User: What is the target, and where does the binder sit?

Expert: It is a PH domain-containing protein from Pseudonocardia, possibly just one domain of it. The modelled site is an exposed strand edge and the sheet surface beside it.

User: The target sequence is: MAWWRRSGPDLSEFTREGLLHQETVGGTITYRHYRAPGRSSSWAKELRRWTVILTQRRFTVLGPHGPVVDVPWTDRRFATLDIGLDGEKLLIVVDVSAFSADASGRVEVRARCADSAALLGMVRSLQRHVS

The starting 91-residue minibinder is: MKSLEELLKEVAELVKNGDEESLREFRKEFAEVGIRISPEPEDREYVAVELPGEPSEKVEEAAEKLFENPKYRLLGAVLIAAYIKREEEAQ

Folding the sequences together gives this model.
């Protein structure tokens, strides 16, 4: 239904990459001015269960229909992600056109991680170390 | 038109009483003006609200809080849609 409609990676793949963090939490996704084949939405918010995964190789957020974020630390598109905090939640703002040729808009992924500030620090450290 | 408080109370009673038919009618009524509230009440894992335009910041903050509580997910979606509809009619 969205620009991430594909089979998700096998969890054993993440282990082989050097698993650093794995956490399954509740959260939401908000779509703003979203356009994709078969769907256009000015504004939508959906309840989601997220699995947030950090490996030596990449940053991944898995939803029920596959990854919504799946970006290697060395990928030039990583810089287009705006990762921060919204209160106790990890907030990831995605420019959809940076990751899809036939979709556009902005999505906001919010994950209620156990310690979002610590997780954000890990993401920023890994991005700097591997880049 | 009912106040936002009256709408919240009415929808809360429908949810409390398990009045699925009335809740389904709310969804149909809003869909006619481009407001989608899905999934059906029995689908606890996928709750969504879609609006024809971007809501106010106050409505977005309320939506985020209501979606945080599984008990209020469908109620939250319906109340947000009703609130926006009421604001549009008041103009």

How do they meet?

Expert: All structures and binding outcomes here are computational estimates, not measurements. The binder's second strand pairs with the target's edge, with Val47, Val49 and Leu51 making backbone hydrogen bonds to target Leu47, Lys45 and Trp43. From the binder's third helix, Phe67 lies across the sheet, while glutamates form salt bridges with target Arg32, Lys45 and Lys89. Each candidate is built on, and compared with, the best design so far, the incumbent.

User: Which way does affinity move with E40D?

Expert: Predicted affinity stays about level. Binder Glu40, in a loop, has no lasting target contact. The shorter Asp40 forms a salt bridge with target Arg48 and a hydrogen bond with target His65, but these bring no clear benefit, so the starting design stays.

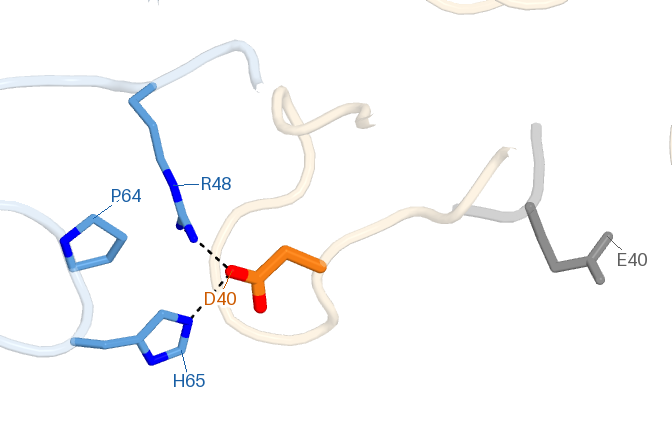
E40D near target Arg48, Pro64 and His65, with the old binder overlaid on the new pose, the old side chain gray, the new one orange and target residues blue. These views use one predicted model apiece and draw its polar contacts as dashes; the text counts only contacts that most of the models share.

User: Does Y46V/G53F/E60L/R73H hold the target more firmly than the incumbent?

Expert: No, less firmly by prediction, and no reliable bound arrangement emerges. Binder Tyr46 ordinarily rests against target Glu46 and Arg48, while binder Glu60 bonds with target Arg32 and Trp43. Leucine cannot make those polar bonds, which may matter, though no mutation is isolated.

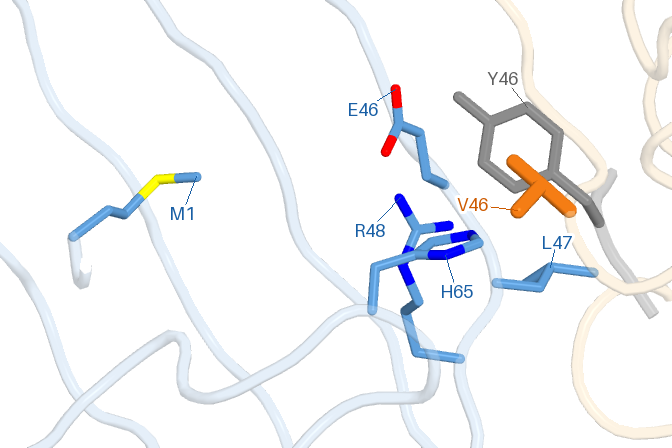
Y46V near target Glu46, Leu47 and Arg48.

User: Is A48K/V49N/G53N/A63Q a better binder?

Expert: No, it is predicted to be far poorer and cannot be placed with confidence. The incumbent's Ala48 and Ala63 sit against target Glu46 and Lys45, so longer side chains may crowd the fit. Asparagine also suits a strand less well than valine.

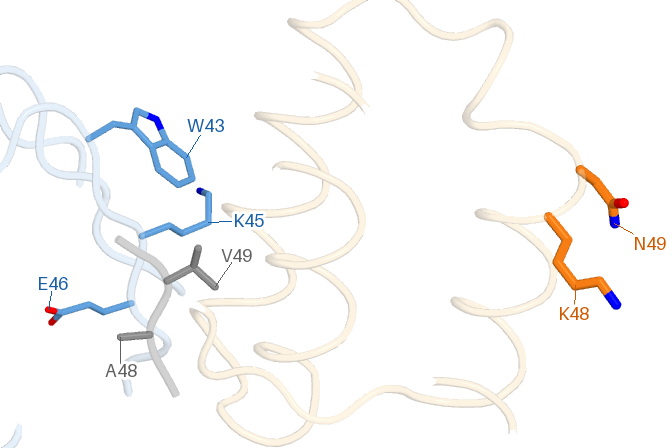
A48K/V49N overlaid on the earlier pose, near target Trp43, Lys45 and Glu46.

User: Where does A48S/L51Q/P52F/A63P take affinity?

Expert: Sharply downward in the prediction, leaving no trustworthy complex. The incumbent's Leu51 lies against target Trp43, and its Pro52 makes a backbone hydrogen bond to target Ser42. Changing both could unsettle the strand's end, while proline at 63 could distort the binder's helix.

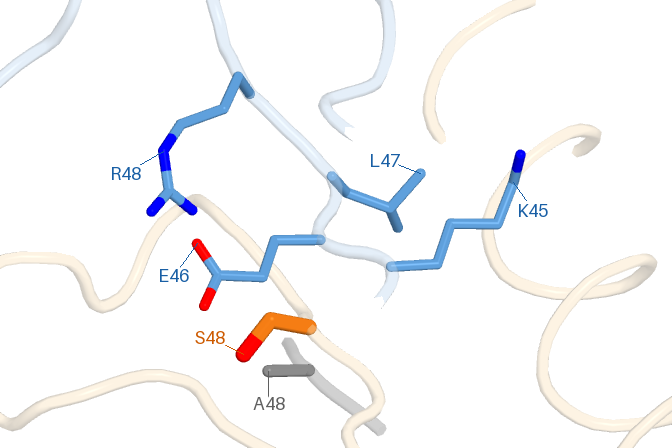
A48S near target Lys45, Glu46, Leu47 and Arg48.

User: Does E61K/E64Q/E68D/R73P leave the target more firmly bound?

Expert: Yes, more firmly as modelled, and it becomes the incumbent. Binder Gln64 gives up glutamate's salt bridges but hydrogen-bonds to target Thr28 and Lys45 and touches target Arg110. Binder Asp68 keeps the bridge to target Lys89 and adds one to target Arg112. Binder Pro73 still touches target Leu47 while removing a positive charge near that same Arg112, and binder position 61 makes no lasting contact. Better charge matching is a plausible reason, but the credit belongs to the group.

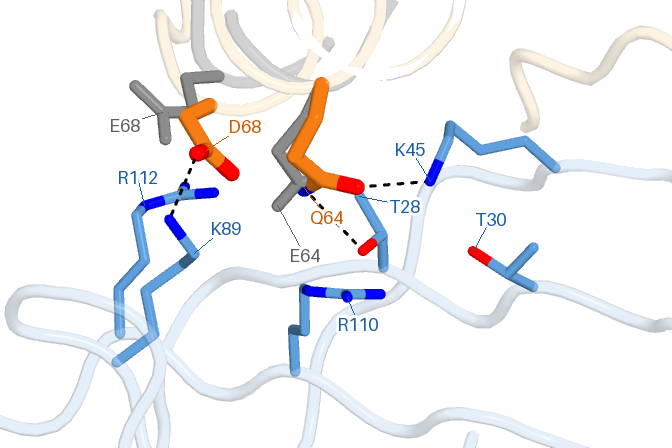
E64Q/E68D near target Thr28, Lys45, Lys89, Arg110 and Arg112.

User: Does V49E make a better binder than this incumbent?

Expert: No, a far poorer one is predicted, without a dependable pose. Binder Val49 pairs with the backbone of target Lys45 and leans on target Trp43. Glutamate might seem a good match for lysine, but this position apparently needs valine's nonpolar, strand-favoring shape.

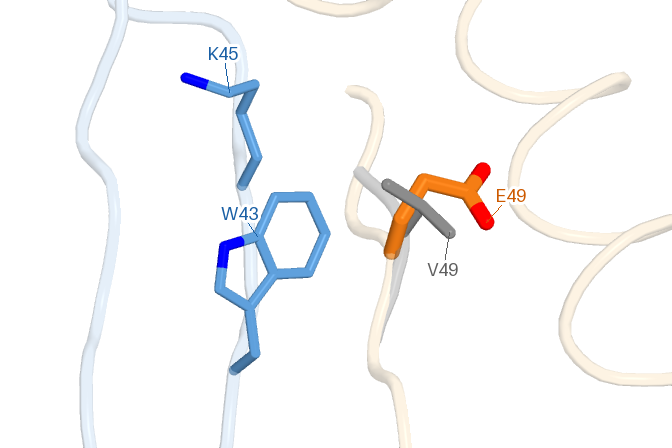
V49E near target Trp43 and Lys45.

User: In which direction does Y46F move affinity?

Expert: Neither; computed affinity stays put, and so does the incumbent. Binder Tyr46 hydrogen-bonds to target Glu46 and touches target Arg48, whereas Phe46, lacking the hydroxyl, holds no consistent contact. Those loop interactions therefore seem dispensable.

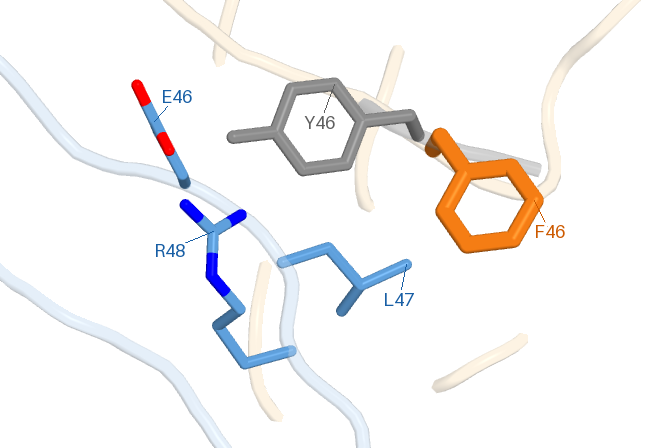
Y46F near target Glu46, Leu47 and Arg48.

User: Is the target held more firmly with E45D/L51A?

Expert: Yes, firmer binding is predicted, and both mutations carry forward. Binder position 45 goes from grazing target Leu47 to no regular contact. Binder Ala51 keeps leucine's backbone bond and packing with target Trp43, and binder Glu54 gains a hydrogen bond to target His33. The smaller alanine may let the following loop settle, though its effect is not isolated.

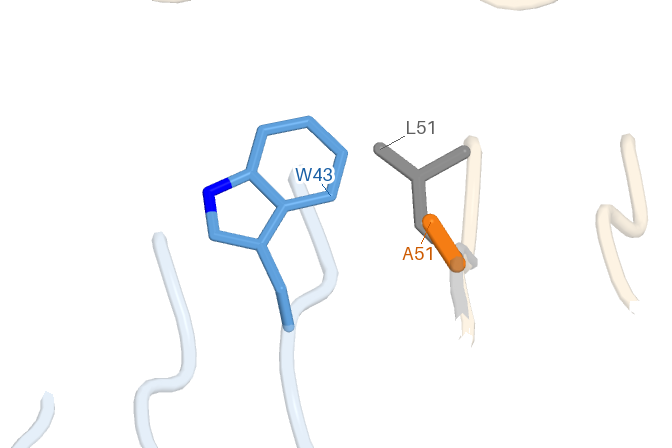
L51A beside target Trp43.

User: Is the P55Q/E60D candidate a better binder?

Expert: No, it is expected to be much poorer. Binder Gln55 loses proline's contact with target Trp43, binder Glu54 also leaves that ring, and binder Pro52 loses its bond to target Ser42. Binder Asp60 keeps glutamate's partners and adds a bridge to target Lys45, but sits near the like-charged target Glu108. A loosened loop and repulsion could both contribute.

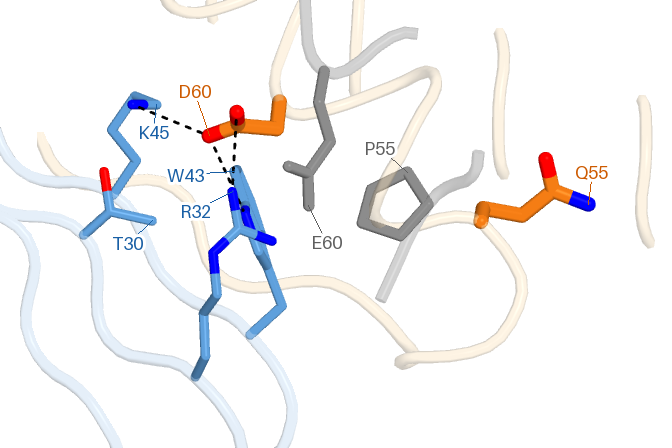
P55Q/E60D near target Thr30, Arg32, Trp43 and Lys45.

User: Which way does affinity go with K58E?

Expert: Upward by prediction, making this the incumbent. Neither lysine nor glutamate at this spot in the binder's third helix consistently touches the target, and binder Glu50 loses its hydrogen bond to target Ser41. The contacts do not explain the gain, although extra negative charge may suit this lysine- and arginine-rich site.

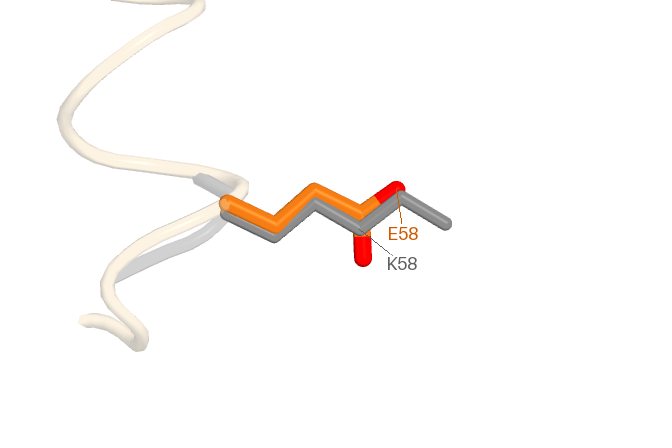
K58E, with no target residue near enough to draw.

User: Does R24E give a firmer hold?

Expert: No, the modelled hold is far weaker. Position 24, in the binder's second helix, has no lasting target contact either way. Elsewhere, binder Glu50 regains its bond to target Ser41, but binder Ala51 stops packing against target Trp43 and binder Phe67 loses a backbone bond to target Arg112. The effect looks indirect, and negative charge evidently does not help everywhere.

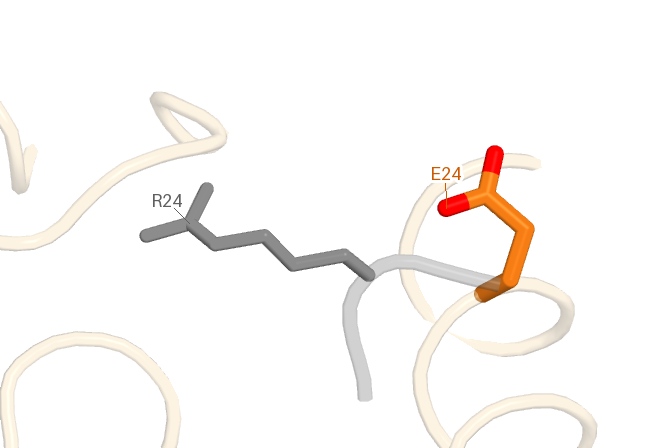
R24E, with the old binder overlaid on the new pose and no target residue in drawing range.

User: Is V47M/E60M/P70L/I84D better than the incumbent?

Expert: No, predicted binding is far poorer, with no convincing placement. The incumbent's Val47 and Pro70 touch target Leu47, while its Glu60 and Ile84 touch target Trp43. Aspartate at 84 puts charge into a nonpolar contact, and methionine at 60 cannot bridge to target Arg32; either might hurt.

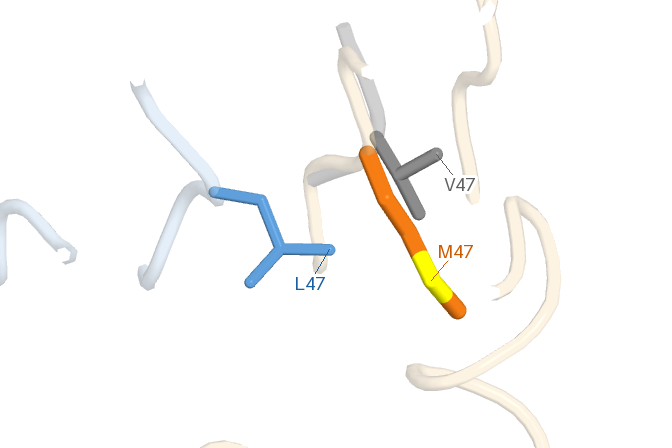
V47M beside target Leu47.

User: How does affinity shift with A48T/V49D/A51M/P55F?

Expert: Steeply downward, as computed, and the binder sits differently. Its Thr48 adds a hydrogen bond to target Glu46, and its Asp49 bridges to target Lys45. However, binder positions 49, 51 and 55 all leave target Trp43, with Phe55 now around target Thr28 and Leu47. The new polar bonds apparently cannot replace the original fit around the tryptophan.

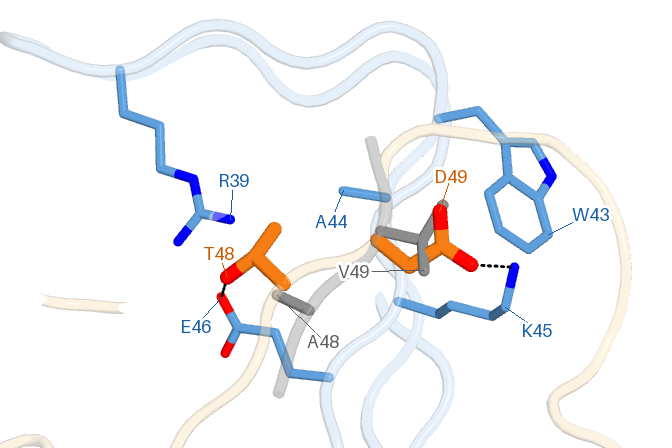
A48T/V49D near target Trp43, Ala44, Lys45 and Glu46.

User: Does D45E/E50F/E54M/Q64T bind more firmly?

Expert: No, much less firmly in the prediction, and its placement is uncertain. The incumbent's Glu54 bonds with target Arg32 and His33, which methionine cannot reproduce. Threonine may also be too short for binder Gln64's bonds to target Thr28 and Lys45. The individual effects remain unresolved.

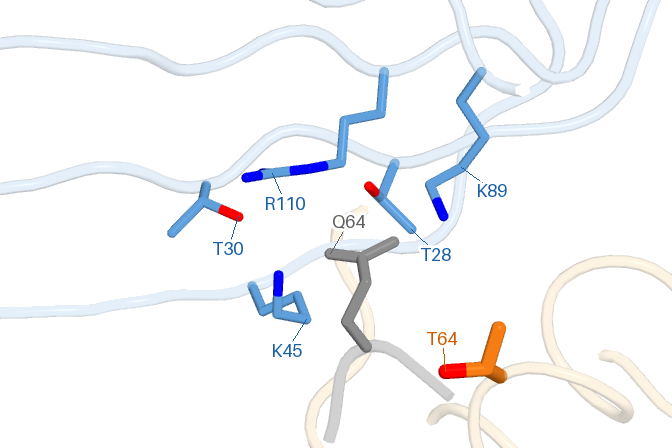
Q64T overlaid on the earlier pose, near target Thr28, Lys45 and Arg110.

User: Is the F30Y/N69H version a better binder?

Expert: No, it is modelled as poorer. Neither position steadily touches the target before or after. Binder Pro73 and Ile80 gain contacts with target Leu47 and Trp43, while binder Ala63, Phe67 and Pro70 lose theirs with target Lys45, Arg112 and Leu47, respectively. This reshuffling offers no clear cause.

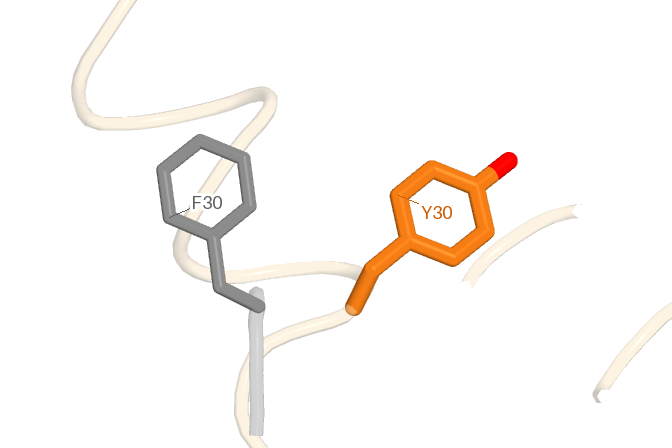
F30Y, with the old binder overlaid on the new pose and no target residue close enough to show.

User: Which direction does affinity take with Y46Q/V47H/A51F/P70K?

Expert: A large drop is predicted. Binder His47 and Phe51 preserve the strand pairing, but binder Gln46 and Lys70 disengage. Despite some new contacts elsewhere, binder Pro52 loses its bond to target Ser42, and target Trp43 loses packing from binder Glu54 and a hydrogen bond with binder Glu60. Bulk at 51 may push these neighbors out of place.

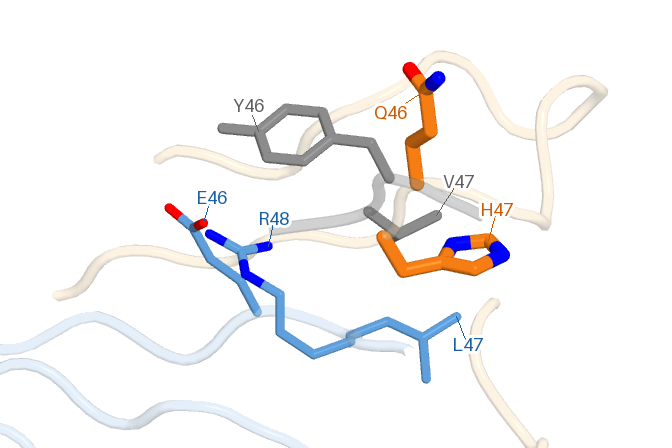
Y46Q/V47H near target Glu46, Leu47 and Arg48.

User: Does L8V/R24E leave the target bound more firmly?

Expert: No, less firmly by prediction, so the incumbent stays. Both positions lie in binder helices without regular target contact, before or after. Binder Tyr46 and Glu50 even gain hydrogen bonds to target Glu46 and Ser41, so the contacts leave the decline unexplained.

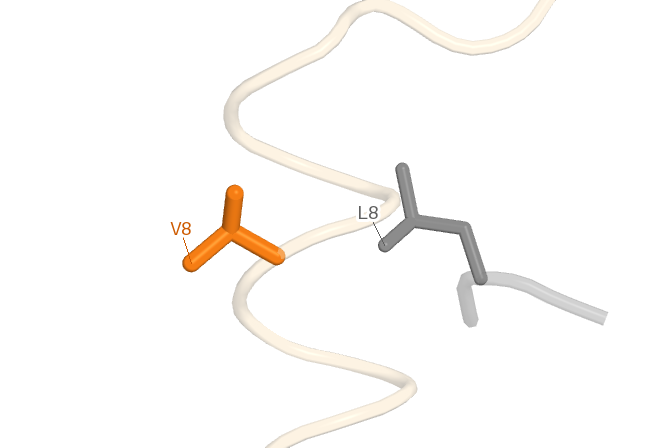
L8V, with the old binder overlaid on the new pose and no target residue near enough to appear.

User: Which design is best overall?

Expert: The one carrying E45D/L51A/K58E/E61K/E64Q/E68D/R73P, which is predicted to bind far better than the start and has a confidently modelled interface.

Its sequence is: MKSLEELLKEVAELVKNGDEESLREFRKEFAEVGIRISPEPEDRDYVAVEAPGEPSEEVEKAAQKLFDNPKYPLLGAVLIAAYIKREEEAQ

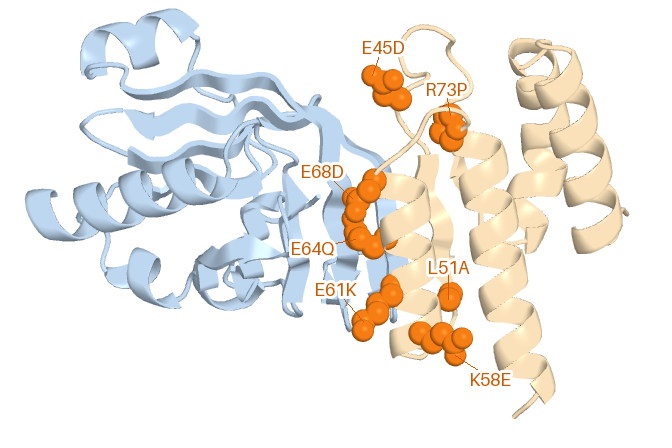
The whole final complex, with the target pale blue, the binder pale orange and side chains that differ from the start as orange spheres.

User: What does this target want from a binder?

Expert: The predictions favor a strand that pairs with the target's edge using compact, nonpolar residues, here binder Val47, Val49 and Ala51. They also favor surrounding target Trp43, with binder Pro55 and Ile84 supplying nonpolar surface and binder Glu54 and Glu60 touching the ring while bridging to target Arg32. Further along, the preferred binder has aromatic Phe67 across the sheet, hydrogen-bonding Gln64, acidic Asp68 by target Lys89 and Arg112, Pro70 against target Leu47, and no positive charge at 73. Much of this rests on grouped mutations.

Single mutations argue for glutamate at binder position 58, against it at 24 and 49, and for some tolerance at 40 and 46. Less certainly, the predictions disfavor an aromatic ring at binder position 51, replacing binder Pro55 or Glu60, and adding polar bonds at the expense of the fit around target Trp43.